# Nanobody variants against PqqD

The target was the pyrroloquinoline quinone biosynthesis peptide chaperone PqqD from Alphaproteobacteria.

Target sequence: MTALRERAVVSLRSVPSLPKHVRIQYDPLRQAFAVLSPEKIFWPNDVSLDILRRCDGRSTVGDIIAGLAADYEAEQEAVATDVIAFLQEWSDKLLVRL

Starting nanobody, numbered sequentially along the chain: EVQLVESGGGLVQPGGSLRLSCAASGFTLSFYYAHWVRQAPGKGLEWIGRIDTRGITSYAPSLKSLVTISRDNSKNTLYLQMNSLRAEDTATYYCVRASMSDSDTNFDHWGQGTTVTVSS

Predicted starting complex, target first:
């Protein structure tokens, strides 16, 4: 069994969460939210922050897509493409747990 | 495939106006910061401005009164309106997407550019 060492691939059924070493924090000098990790600080845009805030360990990726599509009044299929790509990138960087 | 295609460039007289378009495909334009950048012949790149995911714009101080960036989400298209054009505005104009992950510093896709020439 190698599940803990395998690349996690994003699916609609994945239930993403933020690892404890990853934090969203407001930076008053930049007046923007940063994502802090041990190696790097990221400056994601507002949509990316909305995705990360929904990574609560209880919502599926499908739930996240549906919520964002409703909030942004956007087509769910198009939103899915952007959300899945973002989450896969961040999972590959160990910034999101699936 | 992610694509950005600029259009609307051409020859315009000093004092004139021009609207450039950037048609986006393969991604939801409003999910990304989008920028306009230009390069005059023999010069470096110059940042013009951006529009964020909520539609809020920011501009280079020297260009602030001369340009307007807008976005039509239903057409997945970005616009640059330029007014009171001068010879120094002669340049190739590029539409640029910033990554979702690092919107300040990572310009991950560029269009091919459209050329504007301001001359009598």
């Amino acid at each position: 069994m190698t599940a803990l060492r395998e690349r996690a691939v994003v699916s609609l059924r994945s239930v993403p969460s933020l690892p404890k070493h990853v934090r969203i924090q407001y930076d008053p000098l930049r007046q923007a939210f940063a994502v802090l990790s041990p190696e790097k600080i990221f400056w994601p845009n507002d949509v990316s922050l909305d995705i990360l805030r929904r990574c609560d360990g209880r919502s599926t990726v499908g739930d996240i897509i549906a919520g964002l599509a409703a909030d942004y009044e956007a087509e769910q299929e198009a939103v899915a493409t952007d959300v899945i790509a973002f989450l896969q990138e961040w999972s590959d960087k160990l910034l999101v747990r699936l | 495939e992610v694509q950005l295609v600029e259009s609307g460039g051409g020859l315009v007289q000093p004092g004139g106006s021009l609207r450039l378009s950037c048609a986006a495909s393969g991604f939801t334009l409003s999910f990304y910061y989008a920028h306009w950048v230009r390069q005059a012949p023999g010069k470096g790149l110059e940042w013009i401005g951006r529009i964020d995911t909520r539609g809020i714009t920011s501009y280079a101080p020297s260009l602030k009164s001369l340009v307007t960036i807008s976005r039509d989400n239903s057409k997945n298209t970005l616009y640059l309106q330029m007014n009171s054009l001068r010879a120094e505005d002669t340049a190739t104009y590029y539409c640029v997407r910033a990554s979702m992950s690092d919107s300040d510093t990572n310009f991950d896709h560029w269009g091919q550019g459209t050329t504007v020439t301001v001359s009598s």

All structures and outcomes here were predicted by a model, and none was measured.

## CDR3 contacts

The first trial changed M to L at position 100 of the nanobody, in CDR3, and predicted binding was essentially unchanged. Methionine had rested against the target's N45, V47 and S48, where a loop runs into a helix, with backbone hydrogen bonds to N45 and S48. Leucine kept the bond to S48 and traded the other contacts for packing against the target's F86. A hydrophobic side chain of similar size could apparently sit a little differently and do about as well. The starting design remained the template, the best design so far and the one on which the next change was made.

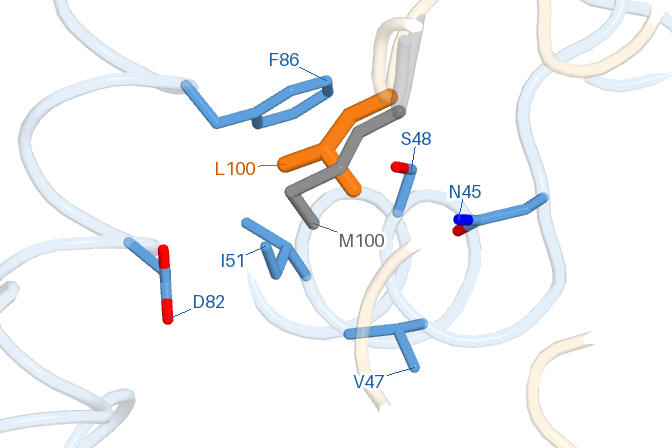
M to L at position 100, with the old side chain in gray, the new one in orange, and target residues including N45, V47, S48 and F86 in blue. Each close-up shows one of several predicted models, with close polar atoms joined by dashes; the text follows the consensus of the predictions, so the two can differ.

Changing D to W at position 104, further along CDR3, left the nanobody about as likely to bind, by the model. Aspartate had formed a salt bridge with the target's R30, whereas tryptophan lay against R30, A32 and W43. The surface covered by the large ring may have just made up for the lost charge pair, or the position may have contributed little either way. The template kept D104.

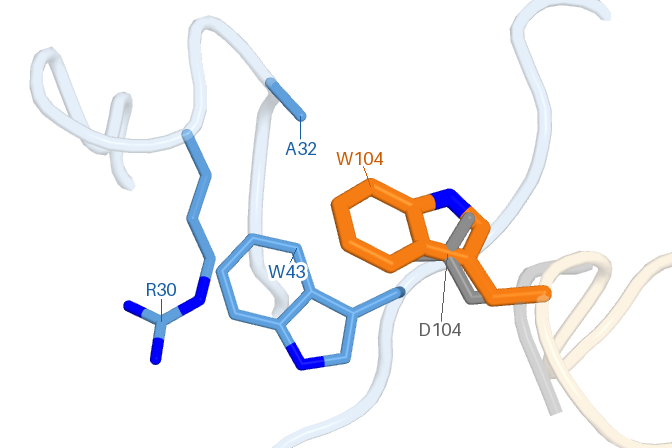
D to W at position 104, beside target residues R30, A32 and W43.

In the third trial, D to R at position 102 in CDR3 made no real difference to predicted affinity. The aspartate had only grazed the target's K40 and W43, and the arginine did no more than brush W43. Reversing a charge usually matters in a well-formed ion pair, but this residue had none in the template, which probably explains the tolerance. The change was not kept.

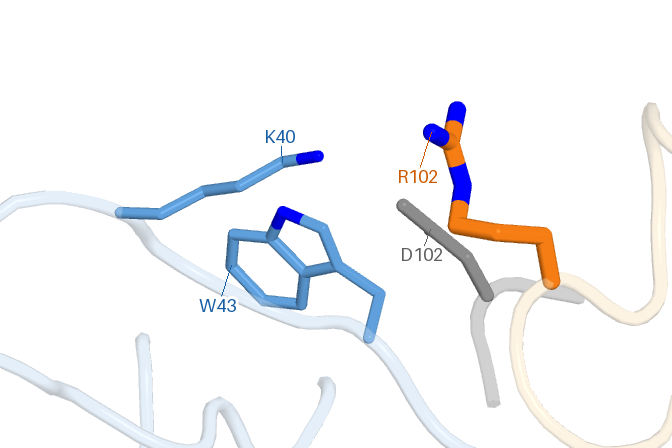
D to R at position 102, with target residues K40 and W43.

With M to Y at position 100, the nanobody was a poorer predicted binder. The model could not place it on the target with confidence, so there were no reliable new contacts to compare with those of methionine at the target's N45, V47 and S48. A plausible reading is that a rigid ring with a polar tip was too bulky for a space that accepted methionine and leucine. The methionine stayed.

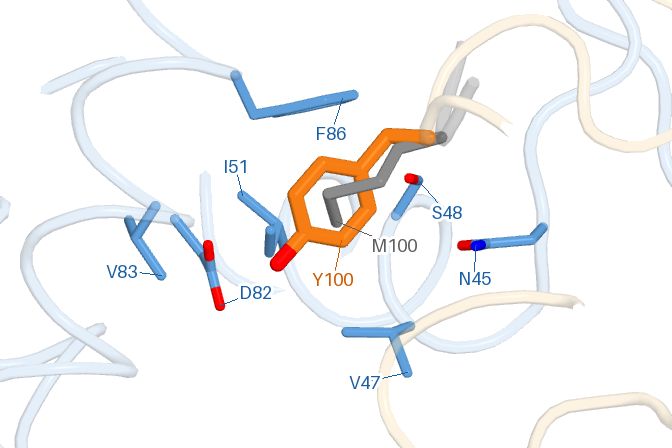
M to Y at position 100, among target residues including N45, V47, S48 and F86.

## CDR1 and CDR3 around the target's N45 and D82

The fifth trial changed Y to R at position 32, in CDR1, and predicted affinity held about level. Tyrosine had made a hydrogen bond to D82, on a helix of the target. Arginine can pair strongly with a carboxylate, but here it made only glancing contact with the target's D82 and N45. This suggests that the tyrosine's bond was dispensable, and that a nearby opposite charge is of little use without the geometry for a salt bridge. The template retained Y32.

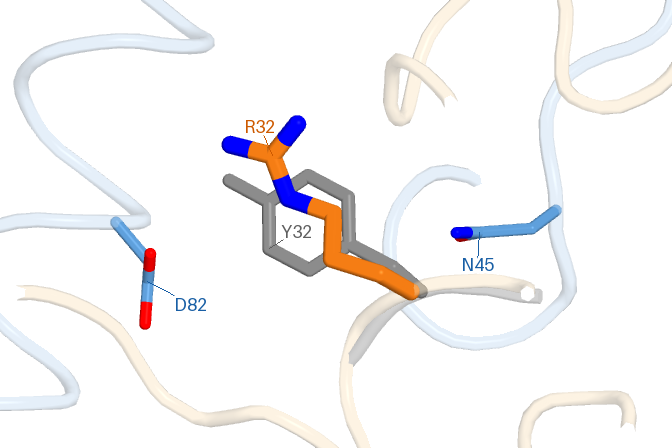
Y to R at position 32, near target residues N45 and D82.

When T was changed to E at position 28, also in CDR1, predicted binding was reduced. Threonine had hydrogen-bonded to the target's D82 through both its backbone and its side chain. The variant's placement was uncertain, so its contacts could not explain the result. Glutamate did, however, remove a hydroxyl donor and add a negative charge near that aspartate, making repulsion a reasonable guess. The change was dropped.

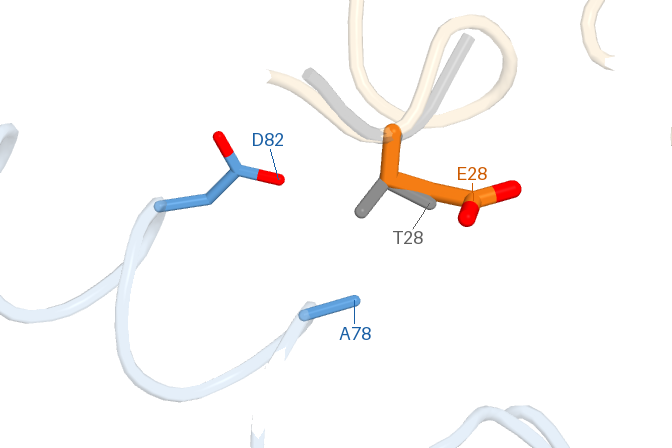
T to E at position 28, with target residues A78 and D82.

The change of F to S at position 31, in the same loop, decreased predicted affinity sharply. The phenyl ring had packed against the target's V47, Y72, V79 and D82, a largely hydrophobic patch built from helical residues, while the backbone hydrogen-bonded to the target's N45. With serine, the model found no dependable arrangement of the complex. A small polar side chain could cover very little of that patch, so the ring had probably served as an anchor. The template kept it.

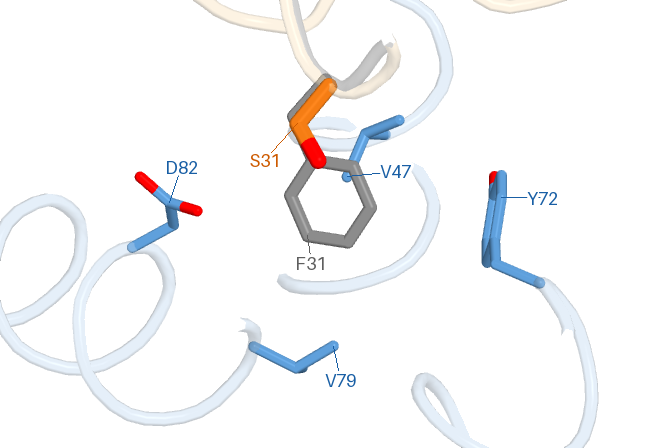
F to S at position 31, with the variant laid onto the earlier design's pose beside target residues V47, Y72, V79 and D82.

The eighth trial, M to Q at position 100 in CDR3, made the nanobody less likely to bind, by the model. Methionine's packing against the target's N45, V47 and S48 gave way to a complex too uncertain to interpret. Glutamine has nearly the same length and flexibility, but ends in an amide that is costly to bury without hydrogen-bond partners. Taken with the leucine result, this suggested that the site needed nonpolar character as well as a suitable size. The template was unaltered.

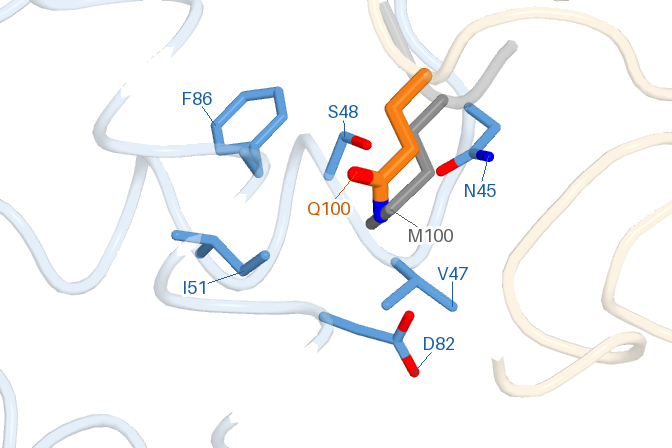
M to Q at position 100, with target residues including N45, V47, S48 and I51.

Back in CDR1, F to M at position 31 gave a poorer predicted binder. Here too the model was unsure where the nanobody sat, so it was unclear whether methionine reached the ring's former partners on the target, V47, Y72, V79 and D82. The loss was smaller than with serine, consistent with hydrophobic bulk doing part of the job and a broad aromatic face doing it better. Phenylalanine was retained.

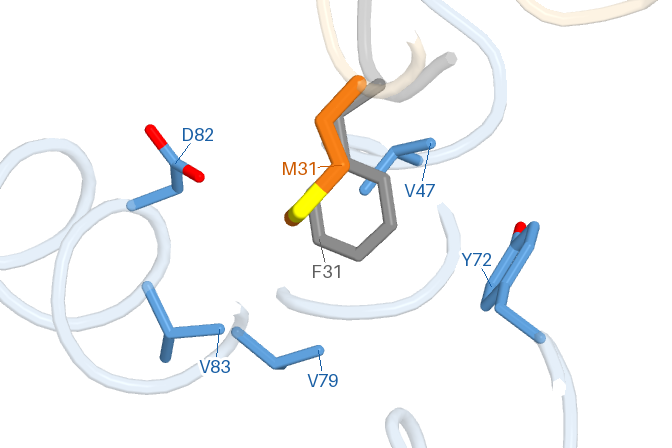
F to M at position 31, with target residues V47, Y72, V79, D82 and V83.

## CDR3 along the target's strand and loop

The tenth trial changed S to P at position 103, in CDR3, and predicted binding was greatly improved. Serine had hydrogen-bonded to the backbone of the target's W43 through both its own backbone and its hydroxyl. Proline, which has neither an amide hydrogen nor a hydroxyl, lost those bonds and packed against P44 and N45 in the same target loop.

The neighbouring contacts shifted too: the nanobody's D102 gained a salt bridge with the target's K40, while the nanobody's S101 lost its hydrogen bond to the target's E89. Because proline restricts the backbone, it may have held CDR3 in a shape that suited this surface, besides adding packing of its own. This variant became the template.

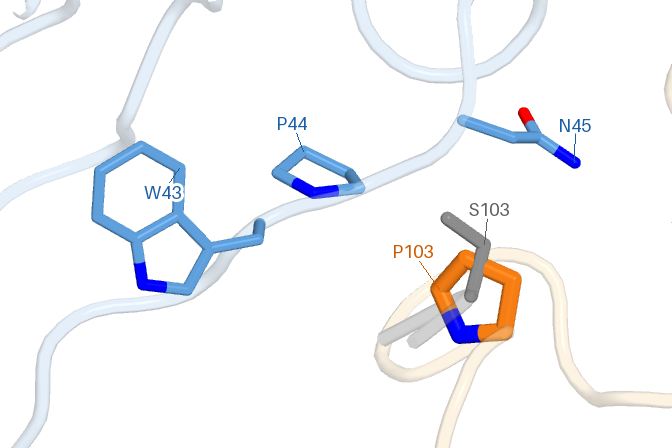
S to P at position 103, alongside target residues W43, P44 and N45.

On that template, D to E at position 102 increased predicted affinity. Both acids formed a salt bridge with K40, on a strand of the target, so the contacts alone did not account for the gain. Glutamate's extra methylene may have let the carboxylate meet the lysine with less strain. Arginine had been tolerated here, but in a design where the bridge had not formed, so the position's importance probably depended on the rest of the loop. E102 was carried forward with P103.

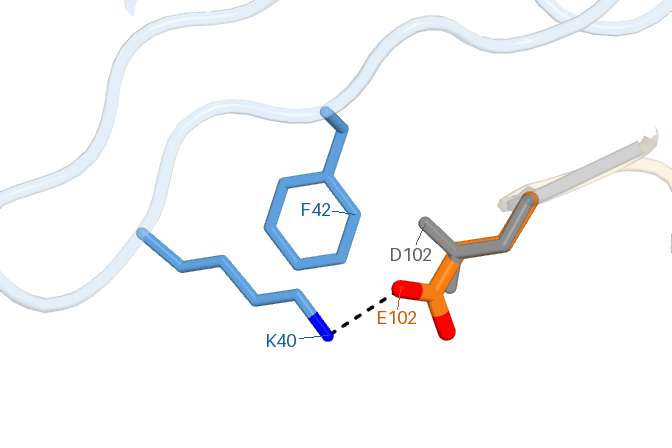
D to E at position 102, with target residues K40 and F42.

One residue back, S to I at position 101 left the nanobody less likely to bind, by the model. In the current template the serine had regained its hydrogen bond to the target's E89, and it both bonded to and packed against W90. Isoleucine touched the target's F42, F86, E89 and W90, and the nanobody's E102 picked up packing against F42, but the hydrogen bonds were gone. The wider contact apparently did not repay the cost of putting a nonpolar group against polar atoms that the hydroxyl had satisfied. Serine stayed.

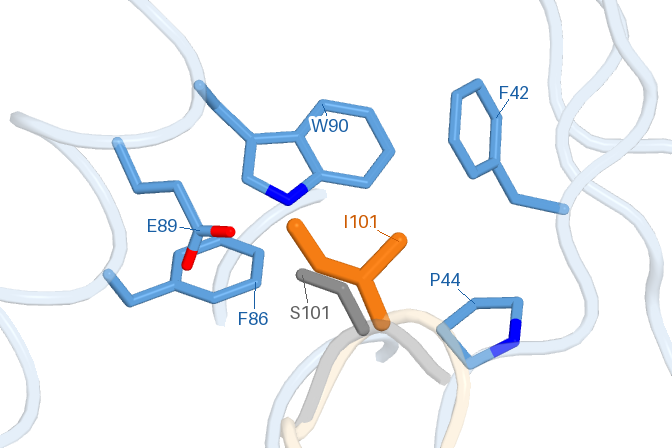
S to I at position 101, among target residues including F42, F86, E89 and W90.

The thirteenth trial changed P to A at position 103, which reduced predicted binding. Alanine restored the backbone hydrogen bond with the target's W43 and still packed against N45, but no longer against P44. Elsewhere, the nanobody's E102 gained contact with the target's F42, and the nanobody's Y32 lost packing against the target's D82. Serine and alanine both bonded to W43 and both fell short of proline, suggesting that the ring's packing or rigidity was worth more than that bond. The template kept P103.

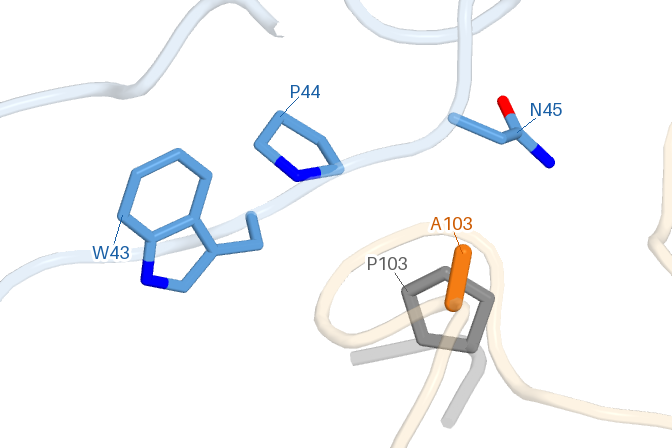
P to A at position 103, beside target residues W43, P44 and N45.

## The target's helical face

In CDR1, T to F at position 28 produced a better predicted binder. The side-chain hydrogen bond to the target's D82 was lost, but the backbone bond survived, and the ring settled onto the target's A74, A78 and V79. These small nonpolar side chains offer a surface that an aromatic ring can cover, and burying it probably outweighed the loss of the hydroxyl. The nanobody's M100 also stopped packing against the target's S48. F28 joined E102 and P103 in the template.

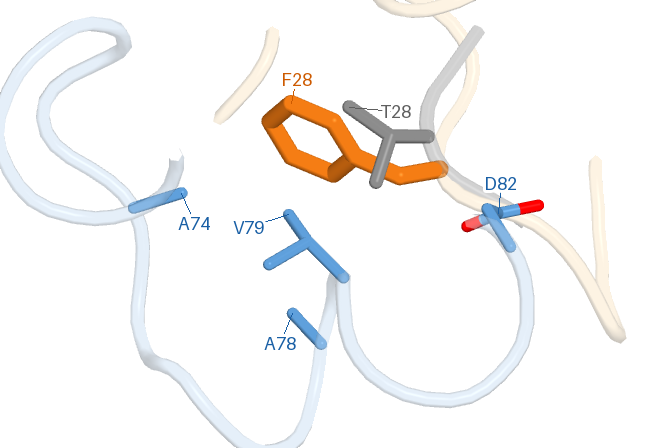
T to F at position 28, with target residues A74, A78, V79 and D82.

After a change of M to V at position 100, in CDR3, predicted affinity decreased steeply. In this template methionine packed against the target's N45, V47 and F86, with backbone hydrogen bonds to N45 and S48. Valine kept the N45 and F86 contacts but lost those with V47 and S48, and the nanobody's S101 no longer packed against the target's W90. Being short and branched next to the backbone, valine may have underfilled the site and disturbed the main chain. The longer leucine had preserved the S48 bond, although in an earlier template. Methionine was kept.

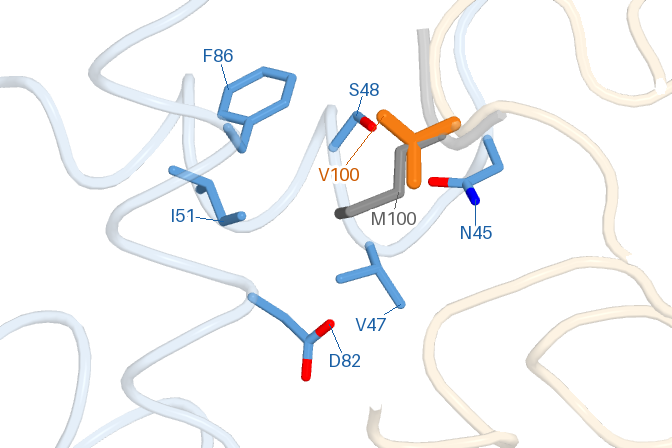
M to V at position 100, with target residues including N45, V47, S48 and F86.

The sixteenth trial changed F to N at position 28, and the nanobody was far less likely to bind, by the model. Asparagine maintained the backbone hydrogen bond to the target's D82 but gave up the packing on A74, A78 and V79. In CDR3, M100 regained contact with the target's S48, while S101 lost its packing against the target's W90. Since threonine, phenylalanine and asparagine all made the backbone bond, phenylalanine's advantage most plausibly came from covering the nonpolar patch. The change was not adopted.

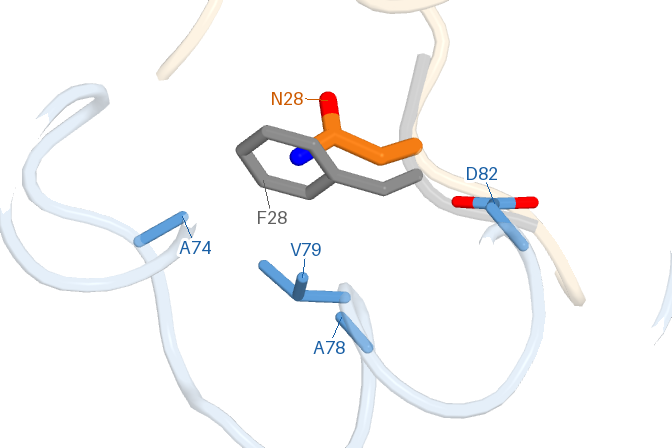
F to N at position 28, beside target residues A74, A78, V79 and D82.

## The interface as a whole

The best design of the series combined T to F at position 28, D to E at position 102 and S to P at position 103. It was a far better predicted binder than the starting nanobody, and its interface was modelled with confidence.

Final sequence: EVQLVESGGGLVQPGGSLRLSCAASGFFLSFYYAHWVRQAPGKGLEWIGRIDTRGITSYAPSLKSLVTISRDNSKNTLYLQMNSLRAEDTATYYCVRASMSEPDTNFDHWGQGTTVTVSS

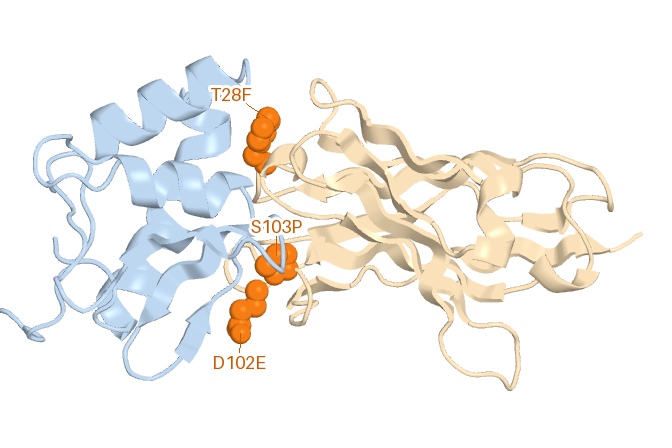
The whole final complex, with the target in pale blue, the nanobody in pale orange, and the side chains that differ from the start as orange spheres.

On PqqD's helical face, the predictions favored hydrophobic side chains matched to the shape of each site. In CDR1 that meant phenylalanine at position 28, over the target's A74, A78 and V79, and at position 31, against the target's V47, Y72, V79 and D82. In CDR3 it meant a medium-sized aliphatic residue at position 100, either methionine or, in the starting design, leucine. Backbone hydrogen bonds to the target's N45, S48 and D82 accompanied this packing.

Further along CDR3, the predictions favored a small hydroxyl side chain at position 101 for the target's E89 and W90, glutamate at 102 for its K40, and proline at 103 against its P44 and N45. Nanobody positions 32 and 104 each tolerated the one change tried, while the nanobody's Y33 and T53, both touching the target's N45, went untested. By the model, the residues to avoid were acidic or small polar ones at 28, serine or methionine in place of the ring at 31, and aromatic, polar or short branched ones at 100, along with a bulky nonpolar residue at 101 and a more flexible substitute for proline at 103.